Interviewer: What surface of the target does this binder cover?

Designer: A patch of helix, strand and loop on a bacterial galactosyldiacylglycerol synthase, rich in acidic side chains with a few aromatic ones among them. Every complex here is modelled, and every outcome is predicted rather than measured.

Interviewer: The target sequence is: MPIHLTDLADGREIGTLTDEQFAFLADRLESEDADDDDYYLNKETLDTFEQQGADPHVVALLRTAMANRAEMDIRWQRVEEDLTAHQA

The starting minibinder, 82 residues long, is: NNWLMLSRRKKRIARRFDRLKDYLLRLQRRYGDLAVHRVMHLARKYRRKLVSGEISDEEAERQIRIIQEKIEALEEKFRRRQ

Predicted complex (target, then binder):
């Protein structure tokens, strides 16, 4: 049920999002040719999310993860309660 | 695989993706439109796929042409706003 985010540069966990919080990002970051489990983010994009009403907790989480960098690539993974999901 | 182990052709193609992303960042800063960001994501995604070997050099070059077409469409969109 939670969506785990990790930083692709070092594999460090960024945090977790609810399905609703993640949907906000996915709806805005999706392209017709992109259905992978990663996203590119930069400071300008986080500013846009904030202006569009993203959950302040999500924006703060992503800004903290990005720290001093201008950009980062992240990976997402849904963690669900089923017989096979915990293997990841 | 690390950068030093890649062929000259792969390195050249990866740098083309980087130049496209840098240009797109300038457009994003100027116009603030998420359509620009979505194209930047494609450039970063296919660069990673090329370096990891998930796609061929030929497929990566095809994706560069697609991204260039999307950039042209963005430029026309922004011209019409003026």
């Amino acid at each position: 049920m939670p969506i785990h985010l990790t930083d692709l540069a070092d594999g460090r966990e960024i945090g977790t999002l609810t399905d609703e919080q993640f949907a906000f990002l996915a709806d805005r970051l999706e392209s017709e040719d992109a259905d992978d489990d990663d996203y590119y983010l930069n400071k300008e994009t986080l500013d846009t999310f904030e202006q569009q009403g993203a959950d302040p907790h999500v924006v703060a989480l992503l800004r903290t993860a990005m720290a001093n960098r201008a950009e980062m690539d992240i990976r997402w993974q849904r963690v669900e309660e089923d017989l096979t999901a915990h293997q990841a | 695989n690390n950068w030093l182990m890649l062929s000259r052709r792969k390195k050249r193609i990866a740098r083309r993706f980087d130049r496209l992303k840098d240009y797109l960042l300038r457009l994003q800063r100027r116009y603030g439109d998420l359509a620009v960001h979505r194209v930047m994501h494609l450039a970063r995604k296919y660069r990673r796929k090329l370096v990891s070997g998930e796609i061929s050099d030929e497929e990566a070059e095809r994706q560069i042409r697609i991204i260039q077409e999307k950039i042209e469409a963005l430029e026309e969109k922004f011209r019409r706003r003026q």

The first design changes binder Gln28 to Gly and Arg44 to Tyr. Gln28 hydrogen-bonds to target Asn42 and Thr45, while Arg44 meets target Tyr40 and Asp73. Is predicted binding compromised?

Designer: Yes, severely, and no reliable pose emerges. Glycine cannot make those side-chain bonds and tyrosine cannot form a salt bridge, so either could be responsible.

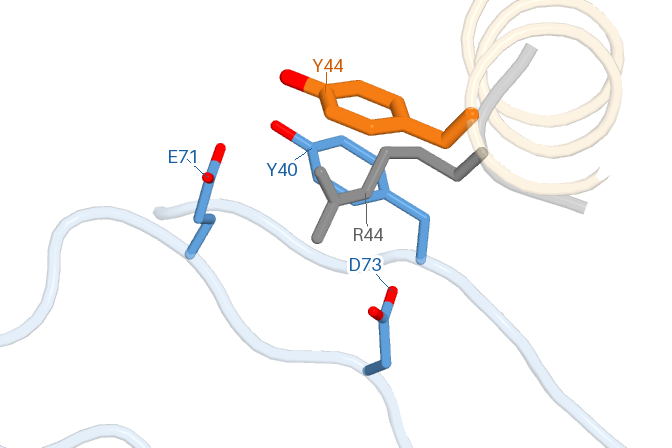
Arg44 to Tyr, with the old side chain gray, the new one orange, and target Tyr40, Glu71 and Asp73 blue. Dashes in these pictures mark polar contacts in a single prediction; only those that persist from model to model count as bonds in the text.

Interviewer: Next come Lys21 to Glu, at a salt bridge to target Glu71, and Gln28 to Arg, at those same hydrogen bonds. Can this out-bind the start in the model?

Designer: No, it falls far short, with no dependable placement. Glutamate probably repels target Glu71, and arginine may fit poorly.

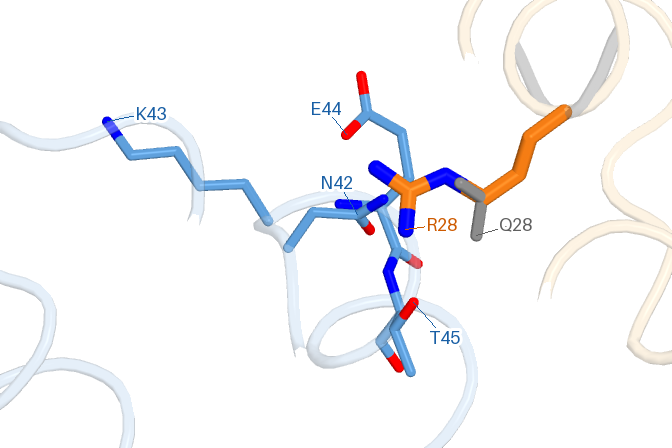
Gln28 to Arg, laid onto the earlier pose, with target Asn42, Glu44 and Thr45.

Interviewer: How do Leu34 to Glu, His37 to Gln and Lys70 to Glu alter the interaction? Leu34 rests against target Arg28 and Thr48, His37 bonds to target Thr45 and the Tyr40 backbone, and Lys70 has no steady partner.

Designer: The predicted interaction is greatly diminished and the pose uncertain. Putting a charge where leucine packs is one plausible cost.

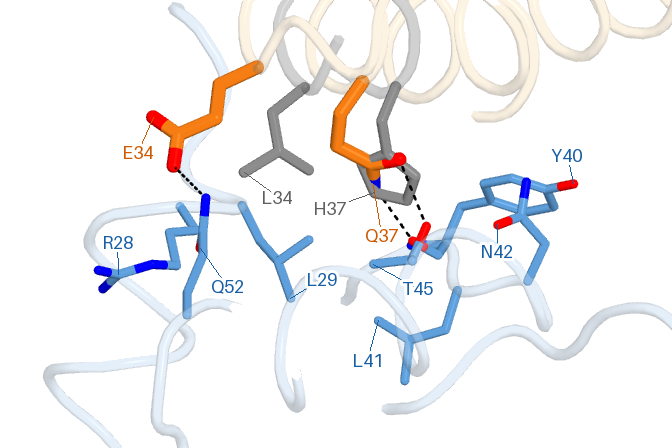
His37 to Gln and Leu34 to Glu, with target Arg28, Tyr40 and Thr45.

Interviewer: Binder Arg29 pairs with target Glu44, and Lys45 touches target Asp33 and Asp36. Would Arg29 to Asp with Lys45 to Pro be expected to bind less well?

Designer: Yes, far less well, without a settled pose. Aspartate likely faces a like charge, and proline may disrupt the binder's second helix.

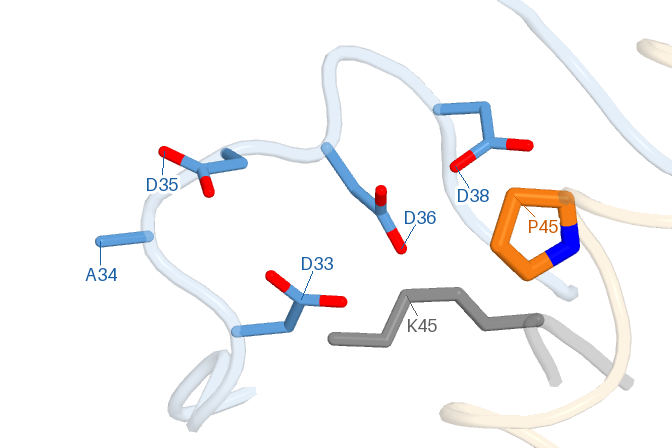
Lys45 to Pro, with target Asp33, Asp36 and Asp38.

Interviewer: Do Leu42 to His and Ile66 to His compromise predicted binding? Only Leu42 contacts the target, at Ser31.

Designer: No, it stays about the same. Neither histidine makes steady contact, suggesting that touching Ser31 is dispensable. The start remains the current lead.

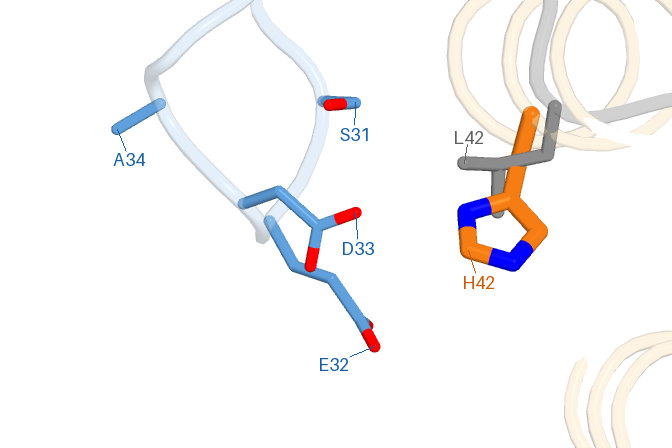
Leu42 to His, with target Ser31 and Glu32.

Interviewer: Take Lys21 to Tyr, Arg29 to Asn and Lys45 to Ile, where the old residues meet target Glu71, Glu44 and Asp36 respectively. Can this beat the current lead?

Designer: No, it is predicted to fall far behind, with no trustworthy pose. Removing three positive charges probably costs attraction to this acidic surface.

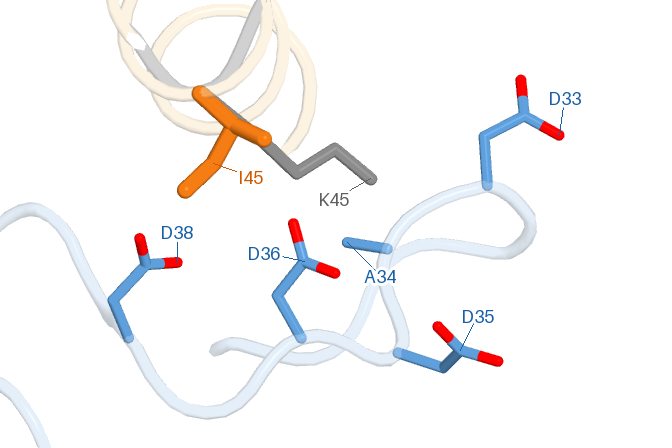
Lys45 to Ile, laid onto the earlier pose, with target Asp33 and Asp36.

Interviewer: What do Arg15 to Asp and Arg26 to Ile do? Both sit in the first helix without steady target contacts.

Designer: They enhance predicted binding, and this becomes the current lead. Neither new residue engages the target. Binder Lys21 now leans on target Tyr40, but the contacts don't directly explain the gain.

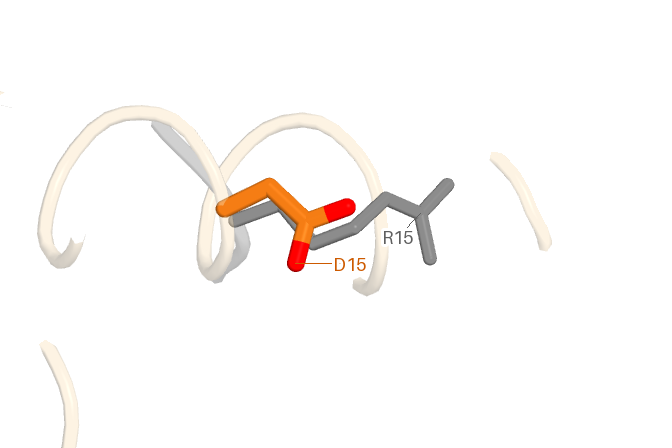
Arg15 to Asp, with no target residue close enough to draw.

Interviewer: Would Arg44 to Lys, Arg48 to Ala and Lys49 to Arg weaken modelled binding? Both arginines pair with target Asp73, Arg48 also with Asp38, and Lys49 with target Asp36.

Designer: Yes, greatly, leaving the pose unresolved. Alanine cannot form salt bridges, and even the swaps that preserve charge may upset reach and geometry.

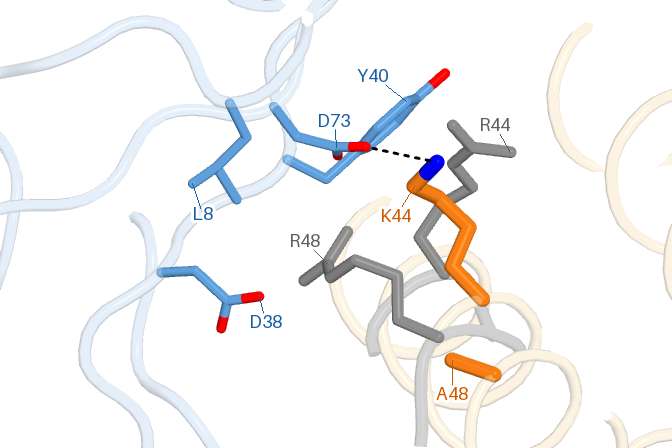
Arg44 to Lys and Arg48 to Ala, with target Asp38, Tyr40 and Asp73.

Interviewer: Binder His37 lies against target Leu29, Tyr40 and Thr45, and binder Met40 against that same tyrosine. Do His37 to Asn and Met40 to Gln compromise the interaction?

Designer: They don't; predicted binding is much stronger, so both carry forward. Asn37 keeps the hydrogen bonds to target Thr45 and the Tyr40 backbone, Gln40 still meets the tyrosine, and binder Arg38 gains a bond to the backbone of target Glu30. The amides may fit this polar strand edge better, though neither earns the credit alone.

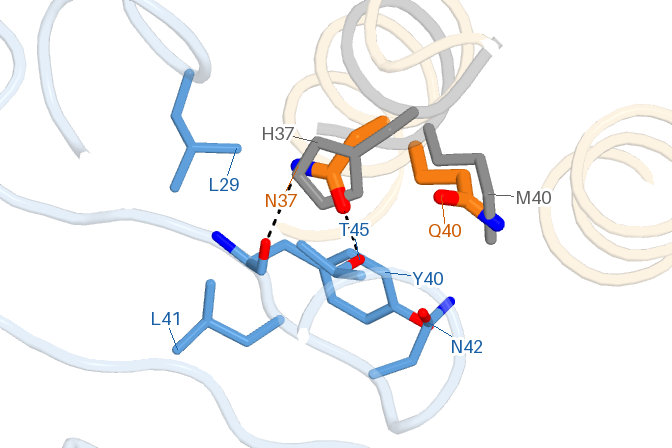
His37 to Asn and Met40 to Gln, with target Leu29, Tyr40 and Thr45.

Interviewer: Can Gln28 to Ala with Tyr46 to Leu outdo the current lead? Gln28 bonds to target Asn42 and Thr45, while Tyr46 has no steady partner.

Designer: No, computed binding falls far short. Ala28 only grazes target Glu44, and binder Lys21 loses target Tyr40 and Glu71. The missing glutamine bonds are a likely cause, though Leu46 could affect the fold.

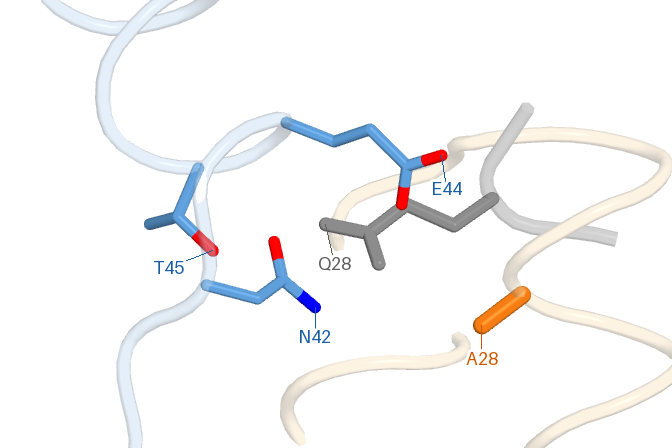
Gln28 to Ala, with target Asn42, Glu44 and Thr45.

Interviewer: How do Asp22 to Asn, Val36 to Phe and Asp57 to Ala change things? There is one in each helix, none in steady contact with the target.

Designer: The predicted interaction is enhanced, making this the current lead. The new residues also lack steady contacts, but binder Lys21 gains a hydrogen bond to target Tyr40, and Asn37 shifts its packing from target Leu29 to Tyr40 and Thr45. Shedding two negative charges may help against an acidic target.

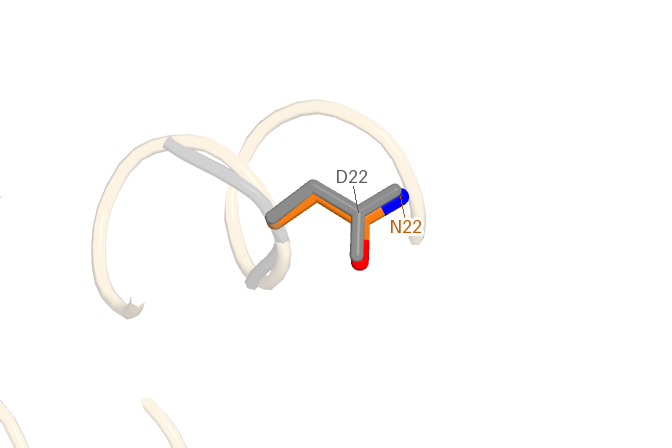
Asp22 to Asn, with no target residue near enough to show.

Interviewer: Would Lys21 to Met, His41 to Leu and Arg44 to Ile lower predicted affinity? All three touch target Tyr40, and between them they bond to target Asp38, Glu71 and Asp73.

Designer: Yes, sharply, and no convincing pose remains. Hydrophobic side chains apparently cannot replace the polar network around that tyrosine.

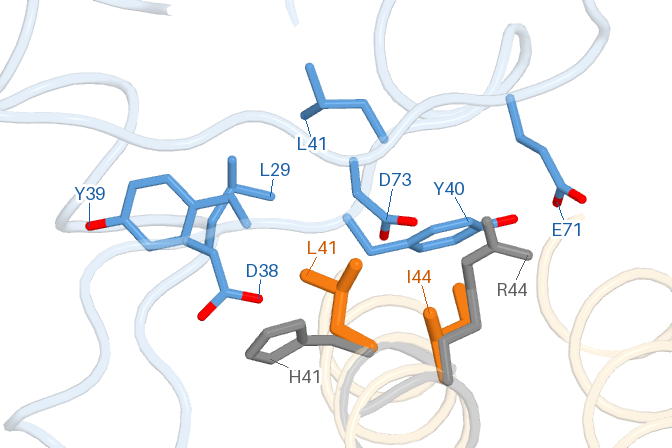
His41 to Leu and Arg44 to Ile, laid onto the earlier pose, with target Asp38, Tyr40 and Asp73.

Interviewer: Binder Asn37 bonds to target Tyr40 and Thr45, and His41 to target Asp38. Do Asn37 to His and His41 to Lys compromise modelled binding?

Designer: Yes, badly. Lys41 gains a salt bridge to target Asp36, but His37 lacks the Thr45 hydrogen bond, and binder Lys21 and Leu34 lose target Tyr40 and Phe49 respectively. The pair may shift how the binder sits.

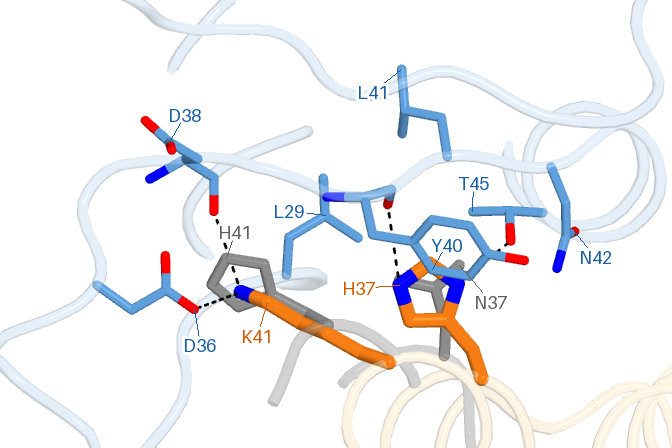
Asn37 to His and His41 to Lys, with target Asp36, Tyr40 and Thr45.

Interviewer: Can Leu25 to Phe with Gln28 to Glu surpass the current lead? Leu25 only brushes target Asn42 and Glu44, while Gln28 bonds to target Asn42 and Thr45.

Designer: No, its predicted binding is far weaker. Phe25 rests on Asn42 and Glu28 keeps both bonds, but binder Asn37 loses its packing against target Tyr40 and Thr45. An acid beside target Glu44 may be costly, as may the ring's bulk.

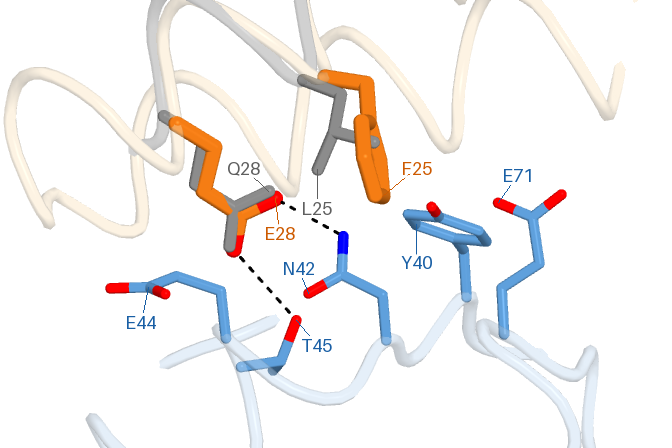
Gln28 to Glu and Leu25 to Phe, with target Asn42, Glu44 and Thr45.

Interviewer: How do Arg16 to Glu and Arg19 to Glu, at first-helix positions with no steady partners, alter the interaction?

Designer: It is essentially unaltered in the prediction, so they aren't kept. Neither glutamate reaches the target, which suggests that where a charge sits matters more than net charge.

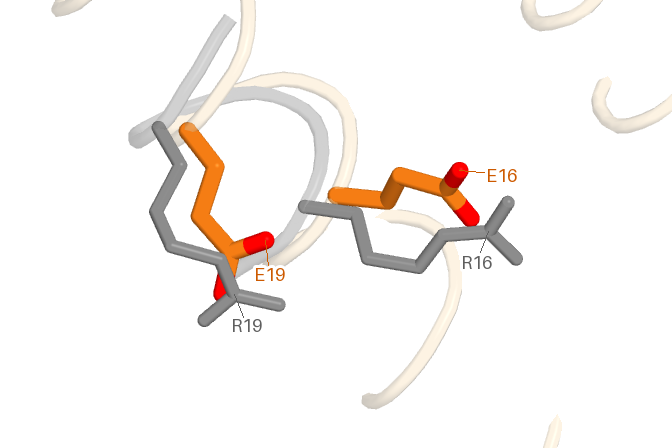
Arg16 to Glu and Arg19 to Glu, with no target residue within drawing range.

Interviewer: Would His41 to Gly with Lys77 to Tyr be expected to bind less well? His41 touches target Asp36, Asp38, Tyr39 and Tyr40, whereas Lys77 makes no lasting contact.

Designer: No, about as well, and the current lead stays. Gly41 scarcely reaches Tyr40, and binder Tyr77 finds no partner. The histidine seems less important than its contacts imply.

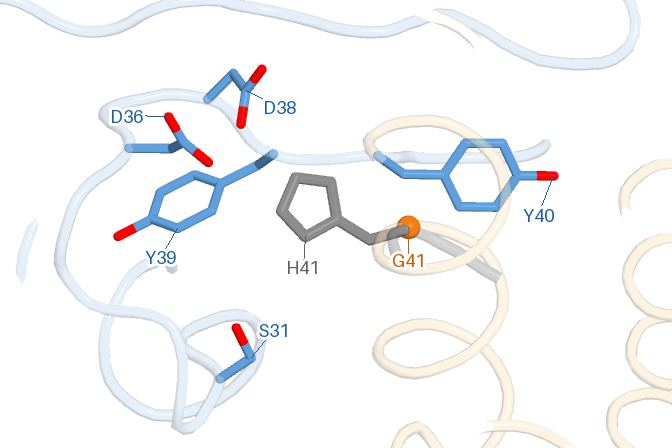
His41 to Gly, with target Asp36, Asp38, Tyr39 and Tyr40.

Interviewer: Do Asn37 to Val and Arg48 to Asn compromise predicted binding? Asn37 bonds to target Tyr40 and Thr45, and Arg48 bridges target Asp38 and Asp73.

Designer: Yes, they do. Val37 touches Tyr40 without hydrogen bonds, and Asn48 has no steady contact. Either loss could explain the decline.

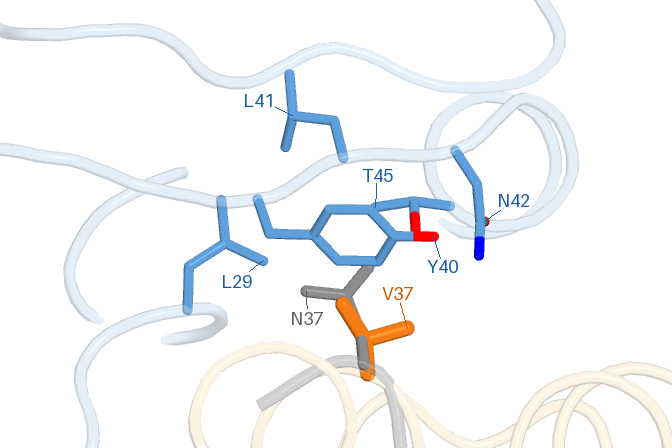
Asn37 to Val, with target Tyr40 and Thr45.

Interviewer: Binder Gln40 hydrogen-bonds to target Tyr40, and His41 to target Asp38. Can Gln40 to Met with His41 to Arg out-bind the current lead in the model?

Designer: No, it falls far short. Arg41 forms salt bridges to target Asp36 and Asp38, yet Met40 and binder Lys21 now make no hydrogen bond to Tyr40. The added charge pairs apparently cannot offset a disturbed fit around the tyrosine.

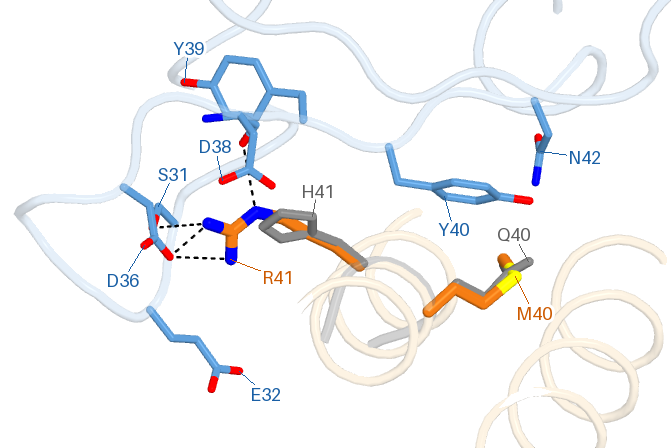
His41 to Arg and Gln40 to Met, with target Asp36, Asp38 and Tyr40.

Interviewer: What is the effect of Asn37 to Glu with Leu42 to Thr? Asn37 has its bonds to target Tyr40 and Thr45, and Leu42 now lacks a steady partner.

Designer: The predicted interaction is greatly diminished. Glu37 touches both target residues but bonds to neither, and Thr42 just skims target Glu32. Glutamate has no side-chain hydrogen to donate, which probably matters here.

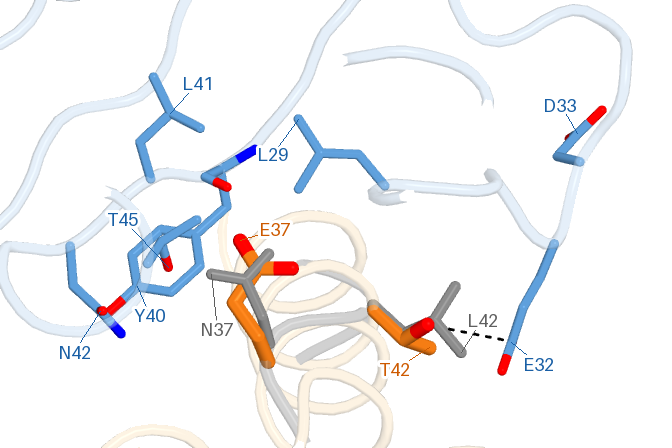
Asn37 to Glu and Leu42 to Thr, with target Glu32, Tyr40 and Thr45.

Interviewer: Which design comes out best overall?

Designer: The one combining Arg15 to Asp, Asp22 to Asn, Arg26 to Ile, Val36 to Phe, His37 to Asn, Met40 to Gln and Asp57 to Ala. It is predicted to bind far better than the start, with a confidently modelled interface.

Its sequence is: NNWLMLSRRKKRIADRFDRLKNYLLILQRRYGDLAFNRVQHLARKYRRKLVSGEISAEEAERQIRIIQEKIEALEEKFRRRQ

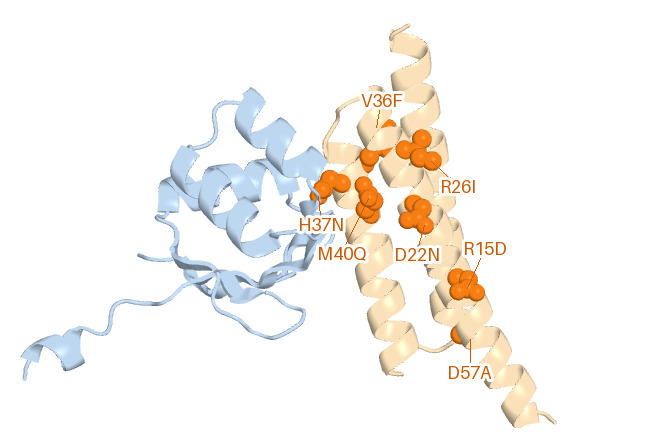
The whole final complex, target pale blue and binder pale orange, with side chains that differ from the start as orange spheres.

Interviewer: So what does this target want from a binder?

Designer: The predictions favor neutral amides at the center: Gln28 for target Asn42 and Thr45, Asn37 for target Thr45 and the Tyr40 backbone, and Gln40 for that same tyrosine. Binder Leu34 supplies hydrophobic packing against target Thr48 and Phe49. Around these, they favor positive side chains facing the target's acids: Lys21 to Glu71, Arg29 to Glu44, Arg44 to Glu71 and Asp73, Lys45 to Asp33 and Asp36, and Arg48 to Asp38 and Asp73.

The mutations come in groups, so individual roles are inferences. Still, the predictions argue against acids at binder positions 21, 28, 29, 34 and 37, proline within the second helix, and trading salt bridges for hydrophobic groups. Binder position 41 can be small, but designs with lysine or arginine there fare poorly despite new salt bridges. The favored course is to preserve the hydrogen bonds around target Tyr40 and Thr45 before adding more charge.